The binder covers a mostly helical surface of threonine–tRNA ligase from olive (Olea europaea subsp. europaea), where aliphatic and aromatic side chains lie among polar ones.

The target sequence: MIHRAILGSLERFFGVLIEHYTGDFPLWLSPIQARILPVTDTQLEFCNEVNRRLKGHGIRSEVCSGERLPKLIRTSEKLKIPLMAVVGPKEVETQTVTVRSRFGGELGCMDIDDFISKMKHAIENGTFF

The starting binder, a 63-residue minibinder: SHREATRRMLIRDGRQLIRDFQADVREVQASPAAGSRAGRRIVRESRANIRLLRMIVRHLLAQ

A model of the two together, with the target as the first chain:
């Protein structure tokens, strides 16, 4: 009984919290933490691999394609997605991603393991990337 | 302002929820359910919620 009452209060708290943030969540609280964006469809296979690796580490991510990159970026910014991992031909060749952060700006190119490590650290510690 | 009042209410309510979950953990662990699968699940979930609420309150305090 007491535990159920606490859960009800928690639900109300999150309702107010969501309204308070107006969709502007910190990384660790965001419904989608990272989007993987191909420059062209030829990078989709690598994007899907990056996505699987992020999800394997408990990171909430998705691949977004089917539009030109500038539109994918603009749409992701409007949705306030914390991180974008841009994947072009160079990234596939070098096994890297080029990262844009809503909080830290353009963070440049990094390998996938470095990206995951930085995300896990920021999520676990409630810090920004 | 309305946003400041909401922020302060969220901090207060978040702290109260932390105390409530901590008390729930103590109650379950002092009960016959302590060793059961259901009791262990409640403790695990409550501790996860405490961790999350602490991060939320910390973030709200820093605004």
């Amino acid at each position: 009984m007491i535990h159920r009452a606490i859960l009800g209060s928690l639900e109300r708290f999150f309702g107010v919290l969501i309204e308070h943030y107006t969709g502007d969540f910190p990384l660790w609280l965001s419904p989608i933490q990272a989007r993987i964006l191909p420059v062209t469809d030829t990078q989709l296979e690598f994007c899907n691999e990056v996505n699987r690796r992020l999800k394997g580490h408990g990171i909430r991510s998705e691949v977004c394609s089917g539009e030109r990159l500038p539109k994918l970026i603009r749409t992701s910014e409007k949705l306030k997605i914390p991180l974008m991992a841009v994947v072009g031909p160079k990234e596939v060749e070098t096994q890297t991603v080029t990262v844009r952060s809503r909080f830290g700006g353009e963070l440049g190119c990094m390998d996938i393991d470095d990206f995951i490590s930085k995300m896990k650290h920021a999520i676990e510690n409630g810090t920004f990337f | 302002s309305h946003r400041e009042a909401t922020r302060r209410m969220l901090i207060r309510d978040g702290r109260q929820l932390i105390r409530d979950f901590q008390a729930d953990v103590r109650e379950v662990q002092a009960s016959p359910a302590a060793g059961s699968r259901a009791g262990r699940r409640i403790v695990r979930e409550s501790r996860a919620n405490i961790r999350l609420l602490r991060m939320i309150v910390r973030h709200l305090l820093a605004q």

Its first helix runs along target I6, L10, F13 and H20, while its second reaches target F14, Y21 and W28. Structures and outcomes alike are computational: a prediction, not an assay, decides each verdict. Every mutation is made in the binder, and each mutant is compared with the incumbent, the best design so far.

If V to I at position 28 were made, would the binder's predicted grip loosen? No, it stays about the same. Neither side chain makes steady contact with the target from this spot on the first helix, and V28 stays.

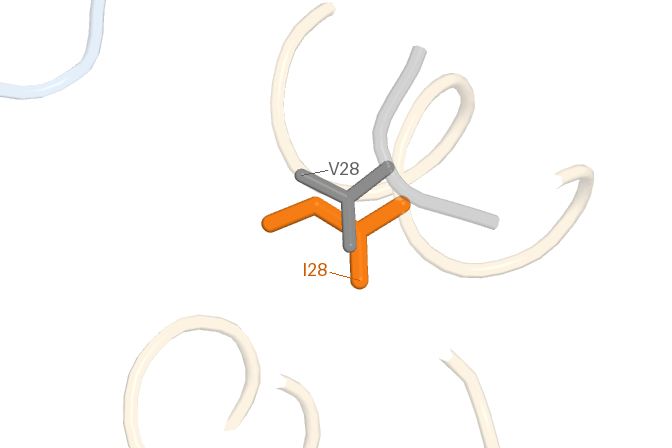
V to I at position 28, with no target residue near enough to draw; in close-ups, old side chains are gray, new ones orange and target residues blue. The close-ups each come from a single predicted structure, whose polar contacts are dashed; some don't hold up in repeat predictions, and the text doesn't count them.

Might T to R at position 6, with N to D at position 49, be expected to bind more poorly? No; it should bind better, and it becomes the incumbent. T6 lies against target H20 alone, whereas the longer, positive R6 also reaches V16 and forms a salt bridge with E19. Position 49 grazes target L10 either way. The contacts point to arginine, but neither mutation is tested alone.

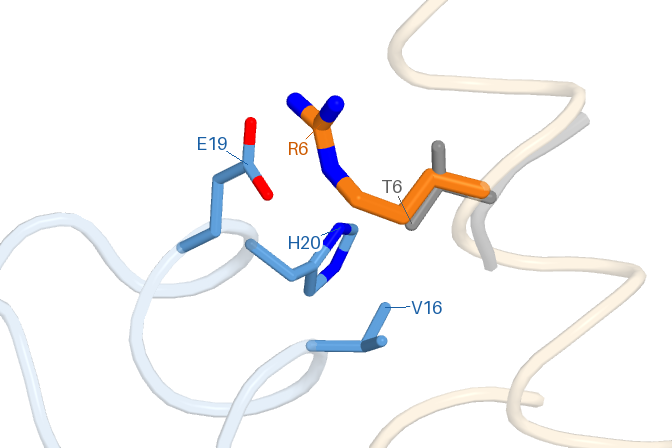
T to R at position 6, with target V16, E19 and H20.

Does S to N at position 46, with Q to Y at position 63, strengthen, weaken or preserve predicted binding? It weakens it, by this estimate. The binder's terminal Q63 hydrogen-bonds to target H20, while tyrosine finds no steady partner. Position 46 loses its faint touch on target H3, and binder R6 loses its salt bridge. Neither mutation is kept.

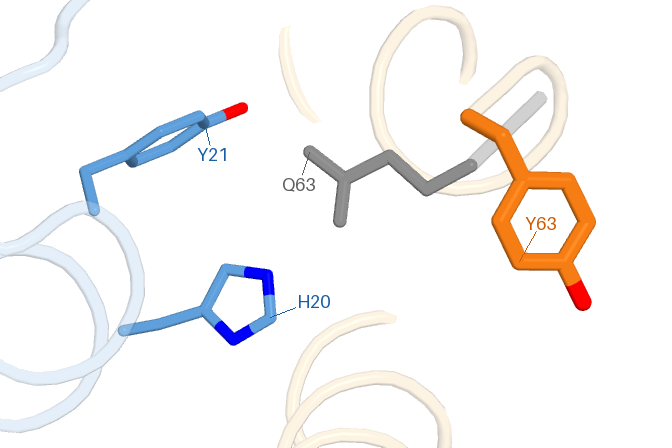
Q to Y at position 63, with target H20 and Y21.

How does M to F at position 55 affect computed affinity? Affinity decreases, so the incumbent stands. On the second helix, methionine rests against target W28, but the rigid ring only brushes W28, I123 and E124. Binder L52 also loses W28 and the R6 salt bridge disappears, suggesting that the ring fits poorly in these surroundings.

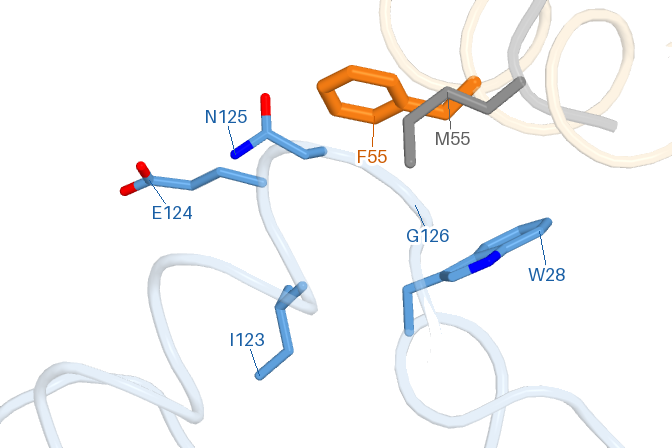
M to F at position 55, with target W28 and I123 through G126.

Would S to A at position 46, M to F at position 55 and H to F at position 59 loosen the modelled grip? No, it tightens greatly, and all three carry forward. F55 now settles against target W28, N125 and G126. F59 gives up histidine's hydrogen bond to target Y21, but keeps Y21, P26 and W28 and adds G126. A46 has no steady contact, and the R6 salt bridge is lost. Since F55 alone fares worse, its companions matter, plausibly because the neighboring rings fit this aromatic patch together.

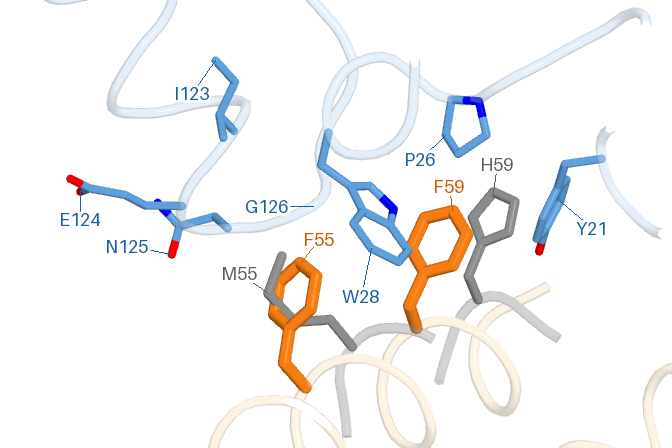
H to F at position 59 and M to F at position 55, with target Y21, P26, W28 and I123 through G126.

Is poorer binding expected from R to Y at position 6 with F to W at position 21? Yes, far poorer, and the mutant cannot be placed reliably on the target. In the incumbent, R6 hydrogen-bonds to target H20 and F21 nestles against target I6 and L10. Either bulky replacement might disrupt the first helix's fit.

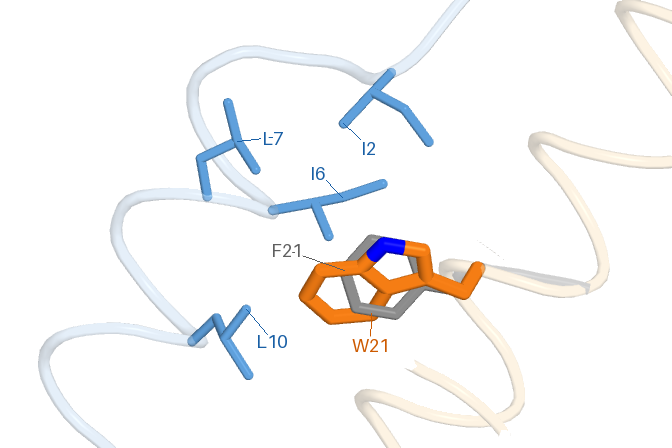
F to W at position 21, laid onto the incumbent's pose, with target I2, I6, L7 and L10.

What is the best estimate for V to I at both positions 25 and 28, with I to E at position 42? Predicted binding weakens sharply. I25 makes no steady contact, and I28, neutral earlier, only skims the target. I42 lies against target M1 and I2; glutamate keeps M1 and hydrogen-bonds to its backbone, but loses I2. A charge may suit this nonpolar spot badly, though it is not tested separately.

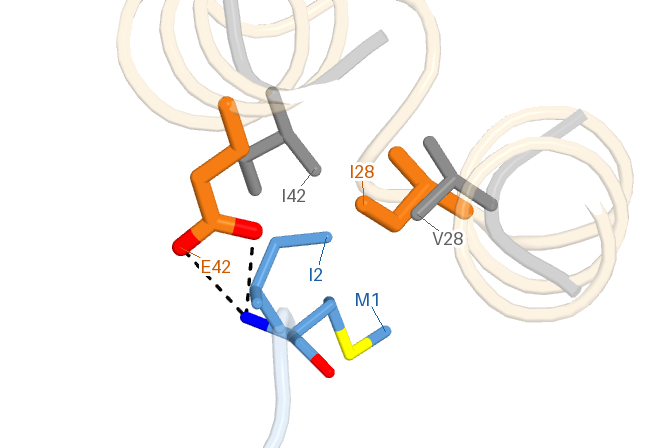
I to E at position 42 and V to I at position 28, with target M1 and I2.

What do D to Q at position 24 and F to V at position 59 do to predicted affinity? It decreases. Q24 improves on aspartate's glancing contacts, hydrogen-bonding to target H3 and leaning on I6. However, little V59 retains only target W28 of the ring's four partners, and binder L60 loses target Y21. The lost coverage probably outweighs the gain.

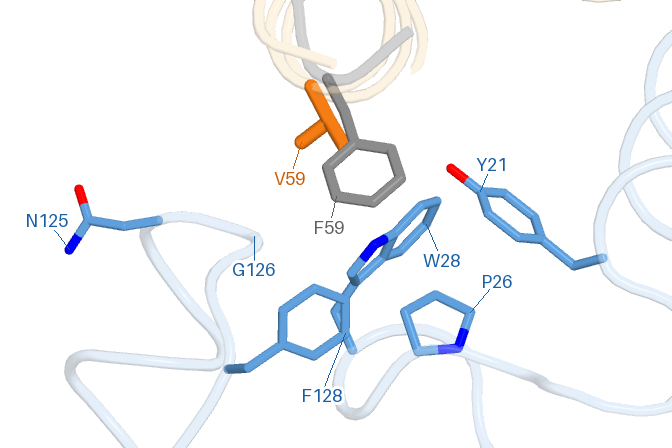
F to V at position 59, with target Y21, P26, W28 and G126.

If R to V at position 6 and D to Y at position 49 were made, would the predicted grip slip? Yes, by a lot. Y49 sits more fully on target L10, but V6 loses target V16 and cannot replace arginine's hydrogen bond to H20. Binder R3 loses its bond to the H20 backbone too, so a loosened anchor there may contribute.

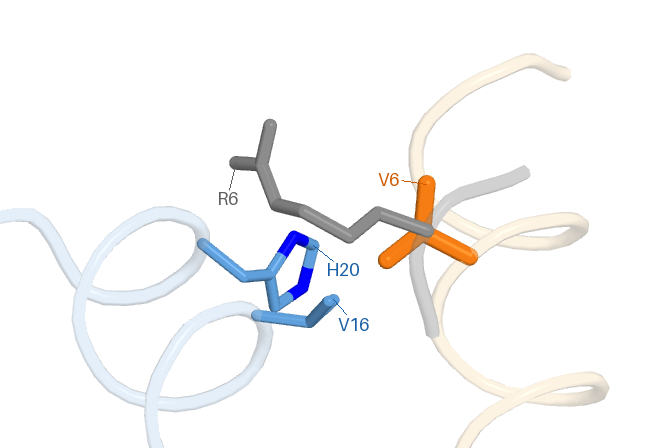
R to V at position 6, with target V16 and H20.

Should we expect poorer binding from D to W at position 49, F to W at position 55 and F to L at position 59? Yes, much poorer. W49 reaches target L10 and F14, while binder L52 loses F14. W55 trades target N125 for E124, and L59 lets go of target Y21 and P26. Larger rings at 49 and 55 apparently do not rescue this combination.

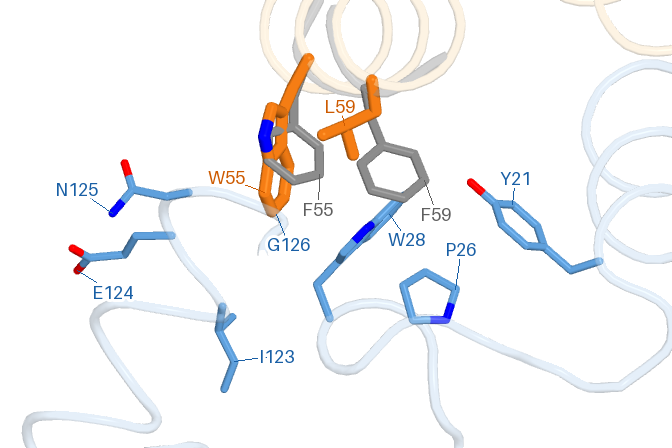
F to W at position 55 and F to L at position 59, with target Y21, P26, W28, E124 and N125.

Is D to L at position 49 predicted to strengthen, weaken or preserve binding? It strengthens it, by this estimate, and L49 joins the incumbent. Aspartate hardly reaches target L10, whereas leucine packs against it. This lone mutation likely helps by replacing a charge beside a nonpolar residue with a matching hydrocarbon.

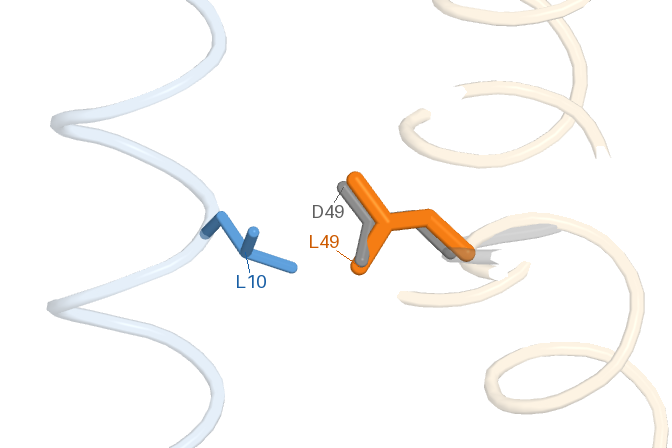
D to L at position 49, with target L10.

How does computed affinity respond to R to K at position 3? There is no discernible effect. Both long, positive side chains lie on target H20 and hydrogen-bond to its backbone. R3 stays.

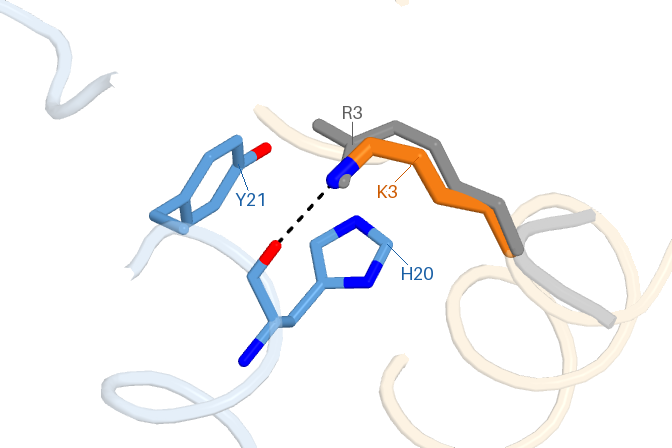
R to K at position 3, with target H20 and Y21.

Would R to W at position 3, V to F at position 28 and F to T at position 55 cost the binder its modelled grip? Yes, it loosens severely, and no trustworthy arrangement emerges. The mutant replaces both the arginine bonded to target H20 and the ring on target W28, and adds bulk near target M1. The blame cannot be divided.

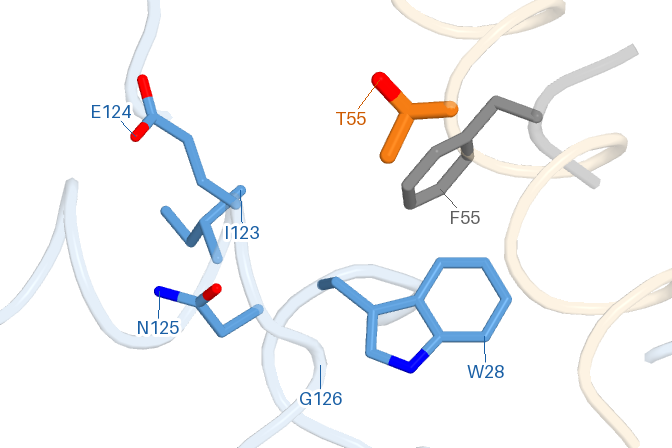
F to T at position 55, with target W28 and I123 through G126.

Might L to E at position 10, with D to V at position 24, be expected to bind less well? Yes, far less well, with no dependable binding position. Binder L10 sits among target F13, V16, L17 and H20, while D24 only grazes the target. Burying a charge in that largely nonpolar cluster is the likelier cause.

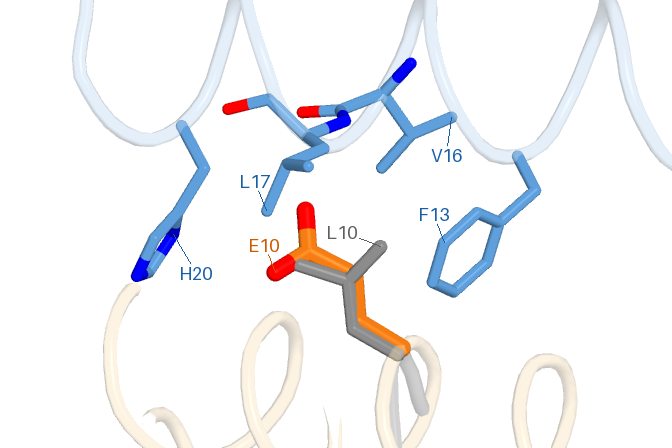
L to E at position 10, laid onto the incumbent's pose, with target F13, V16, L17 and H20.

Which way do L to E at position 49 and F to I at position 55 move predicted binding? They weaken it greatly. E49 all but leaves target L10, much like the earlier aspartate. I55 abandons target W28, N125 and G126 for a light touch on L29, and binder I56 and F59 shed contacts too. Both mutations appear to erode nonpolar packing.

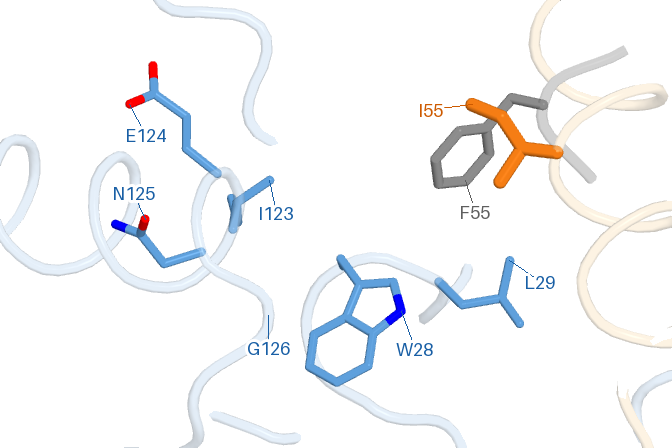
F to I at position 55, with target W28, L29, N125 and G126.

What effect does D to E at position 13 have on modelled affinity? None is discernible. Either acid forms a salt bridge from the first helix to target R12, so the extra length seems unimportant. D13 stays.

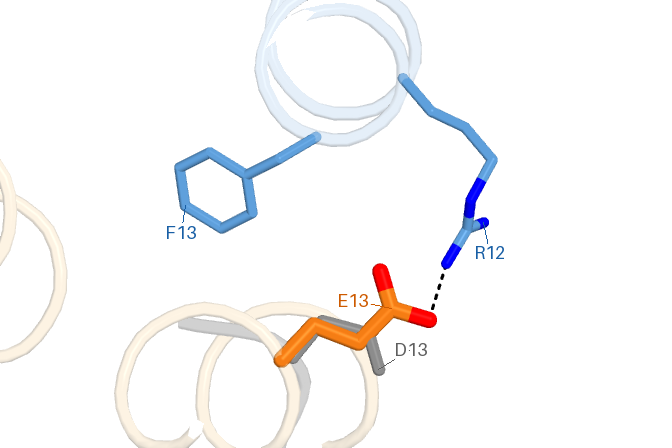
D to E at position 13, with target R12 and F13.

If L to I at position 49, F to G at position 55 and L to K at position 60 were made, would the predicted grip loosen? Yes, drastically, leaving the binder's placement uncertain. Glycine removes the ring on target W28 and can destabilize a helix, lysine brings a charge where leucine meets target Y21, and isoleucine reshapes the partner of target L10. Any of these could contribute.

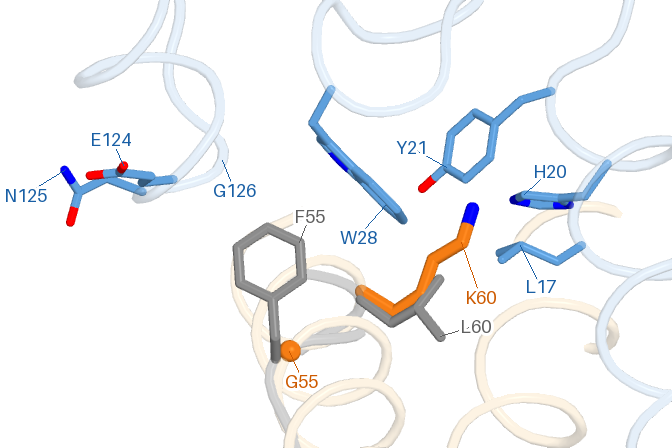
F to G at position 55 and L to K at position 60, laid onto the incumbent's pose, with target Y21, W28, N125 and G126.

Is F to M at position 55 expected to make binding poorer? Yes, much poorer. Methionine keeps target W28 but misses N125 and G126, while binder F59 loses target G126 and binder L52 loses target F14. The earlier preference is reversed, so the value of F55 evidently depends on its surroundings, probably including F59.

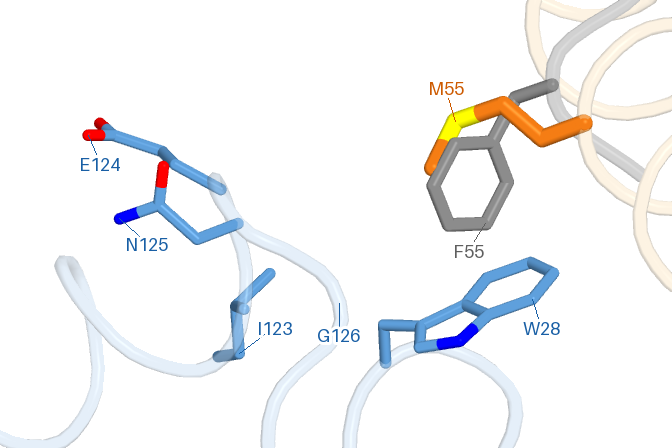
F to M at position 55, with target W28 and I123 through G126.

Does R to Q at position 7 strengthen, weaken or preserve computed binding? It preserves it, by this estimate. Both side chains merely skim target H20, and binder I42's loss of target M1 has no evident cost. R7 stays.

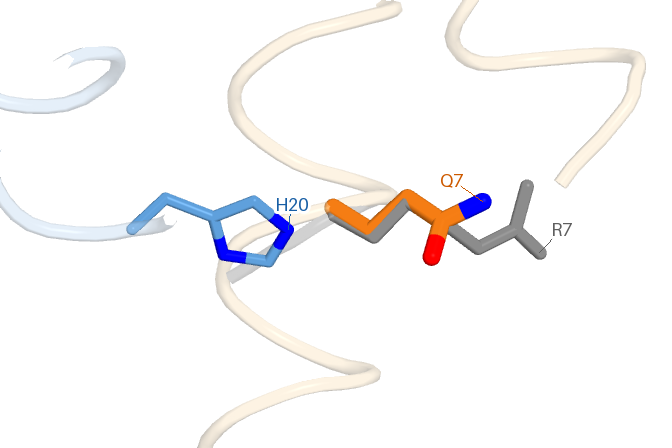
R to Q at position 7, with target H20.

The best design overall carries T to R at position 6, S to A at 46, N to L at 49 (by way of D), M to F at 55 and H to F at 59. It is predicted to bind far better than the start, with a confidently modelled interface.

Its sequence: SHREARRRMLIRDGRQLIRDFQADVREVQASPAAGSRAGRRIVREARALIRLLRFIVRFLLAQ

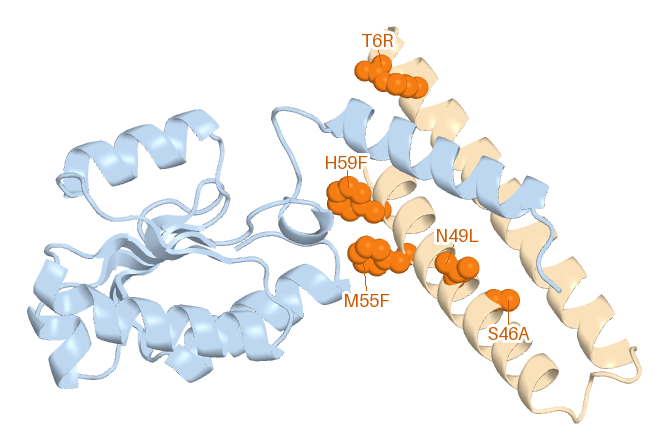
The final complex, with the target pale blue, the binder pale orange and side chains that differ from the start as orange spheres.

The predictions favor a nonpolar core on this target. Binder L10, L17, F21, L52, L53 and I56 cover the strip around target I6, L10, F13, F14 and L17, although most are never mutated. Leucine suits position 49, against target L10. Phenylalanines at 55 and 59 together cover the patch formed by target Y21, P26, W28, N125 and G126.

At the rim, the predictions favor long hydrogen-bond donors near target H20, with R or K at position 3 and R at 6, and accept either acid at 13 opposite target R12. They argue against new charges at nonpolar contacts such as 10, 42, 49 and 60, and against shrinking either ring of the phenylalanine pair, though much of that evidence comes from combined mutations.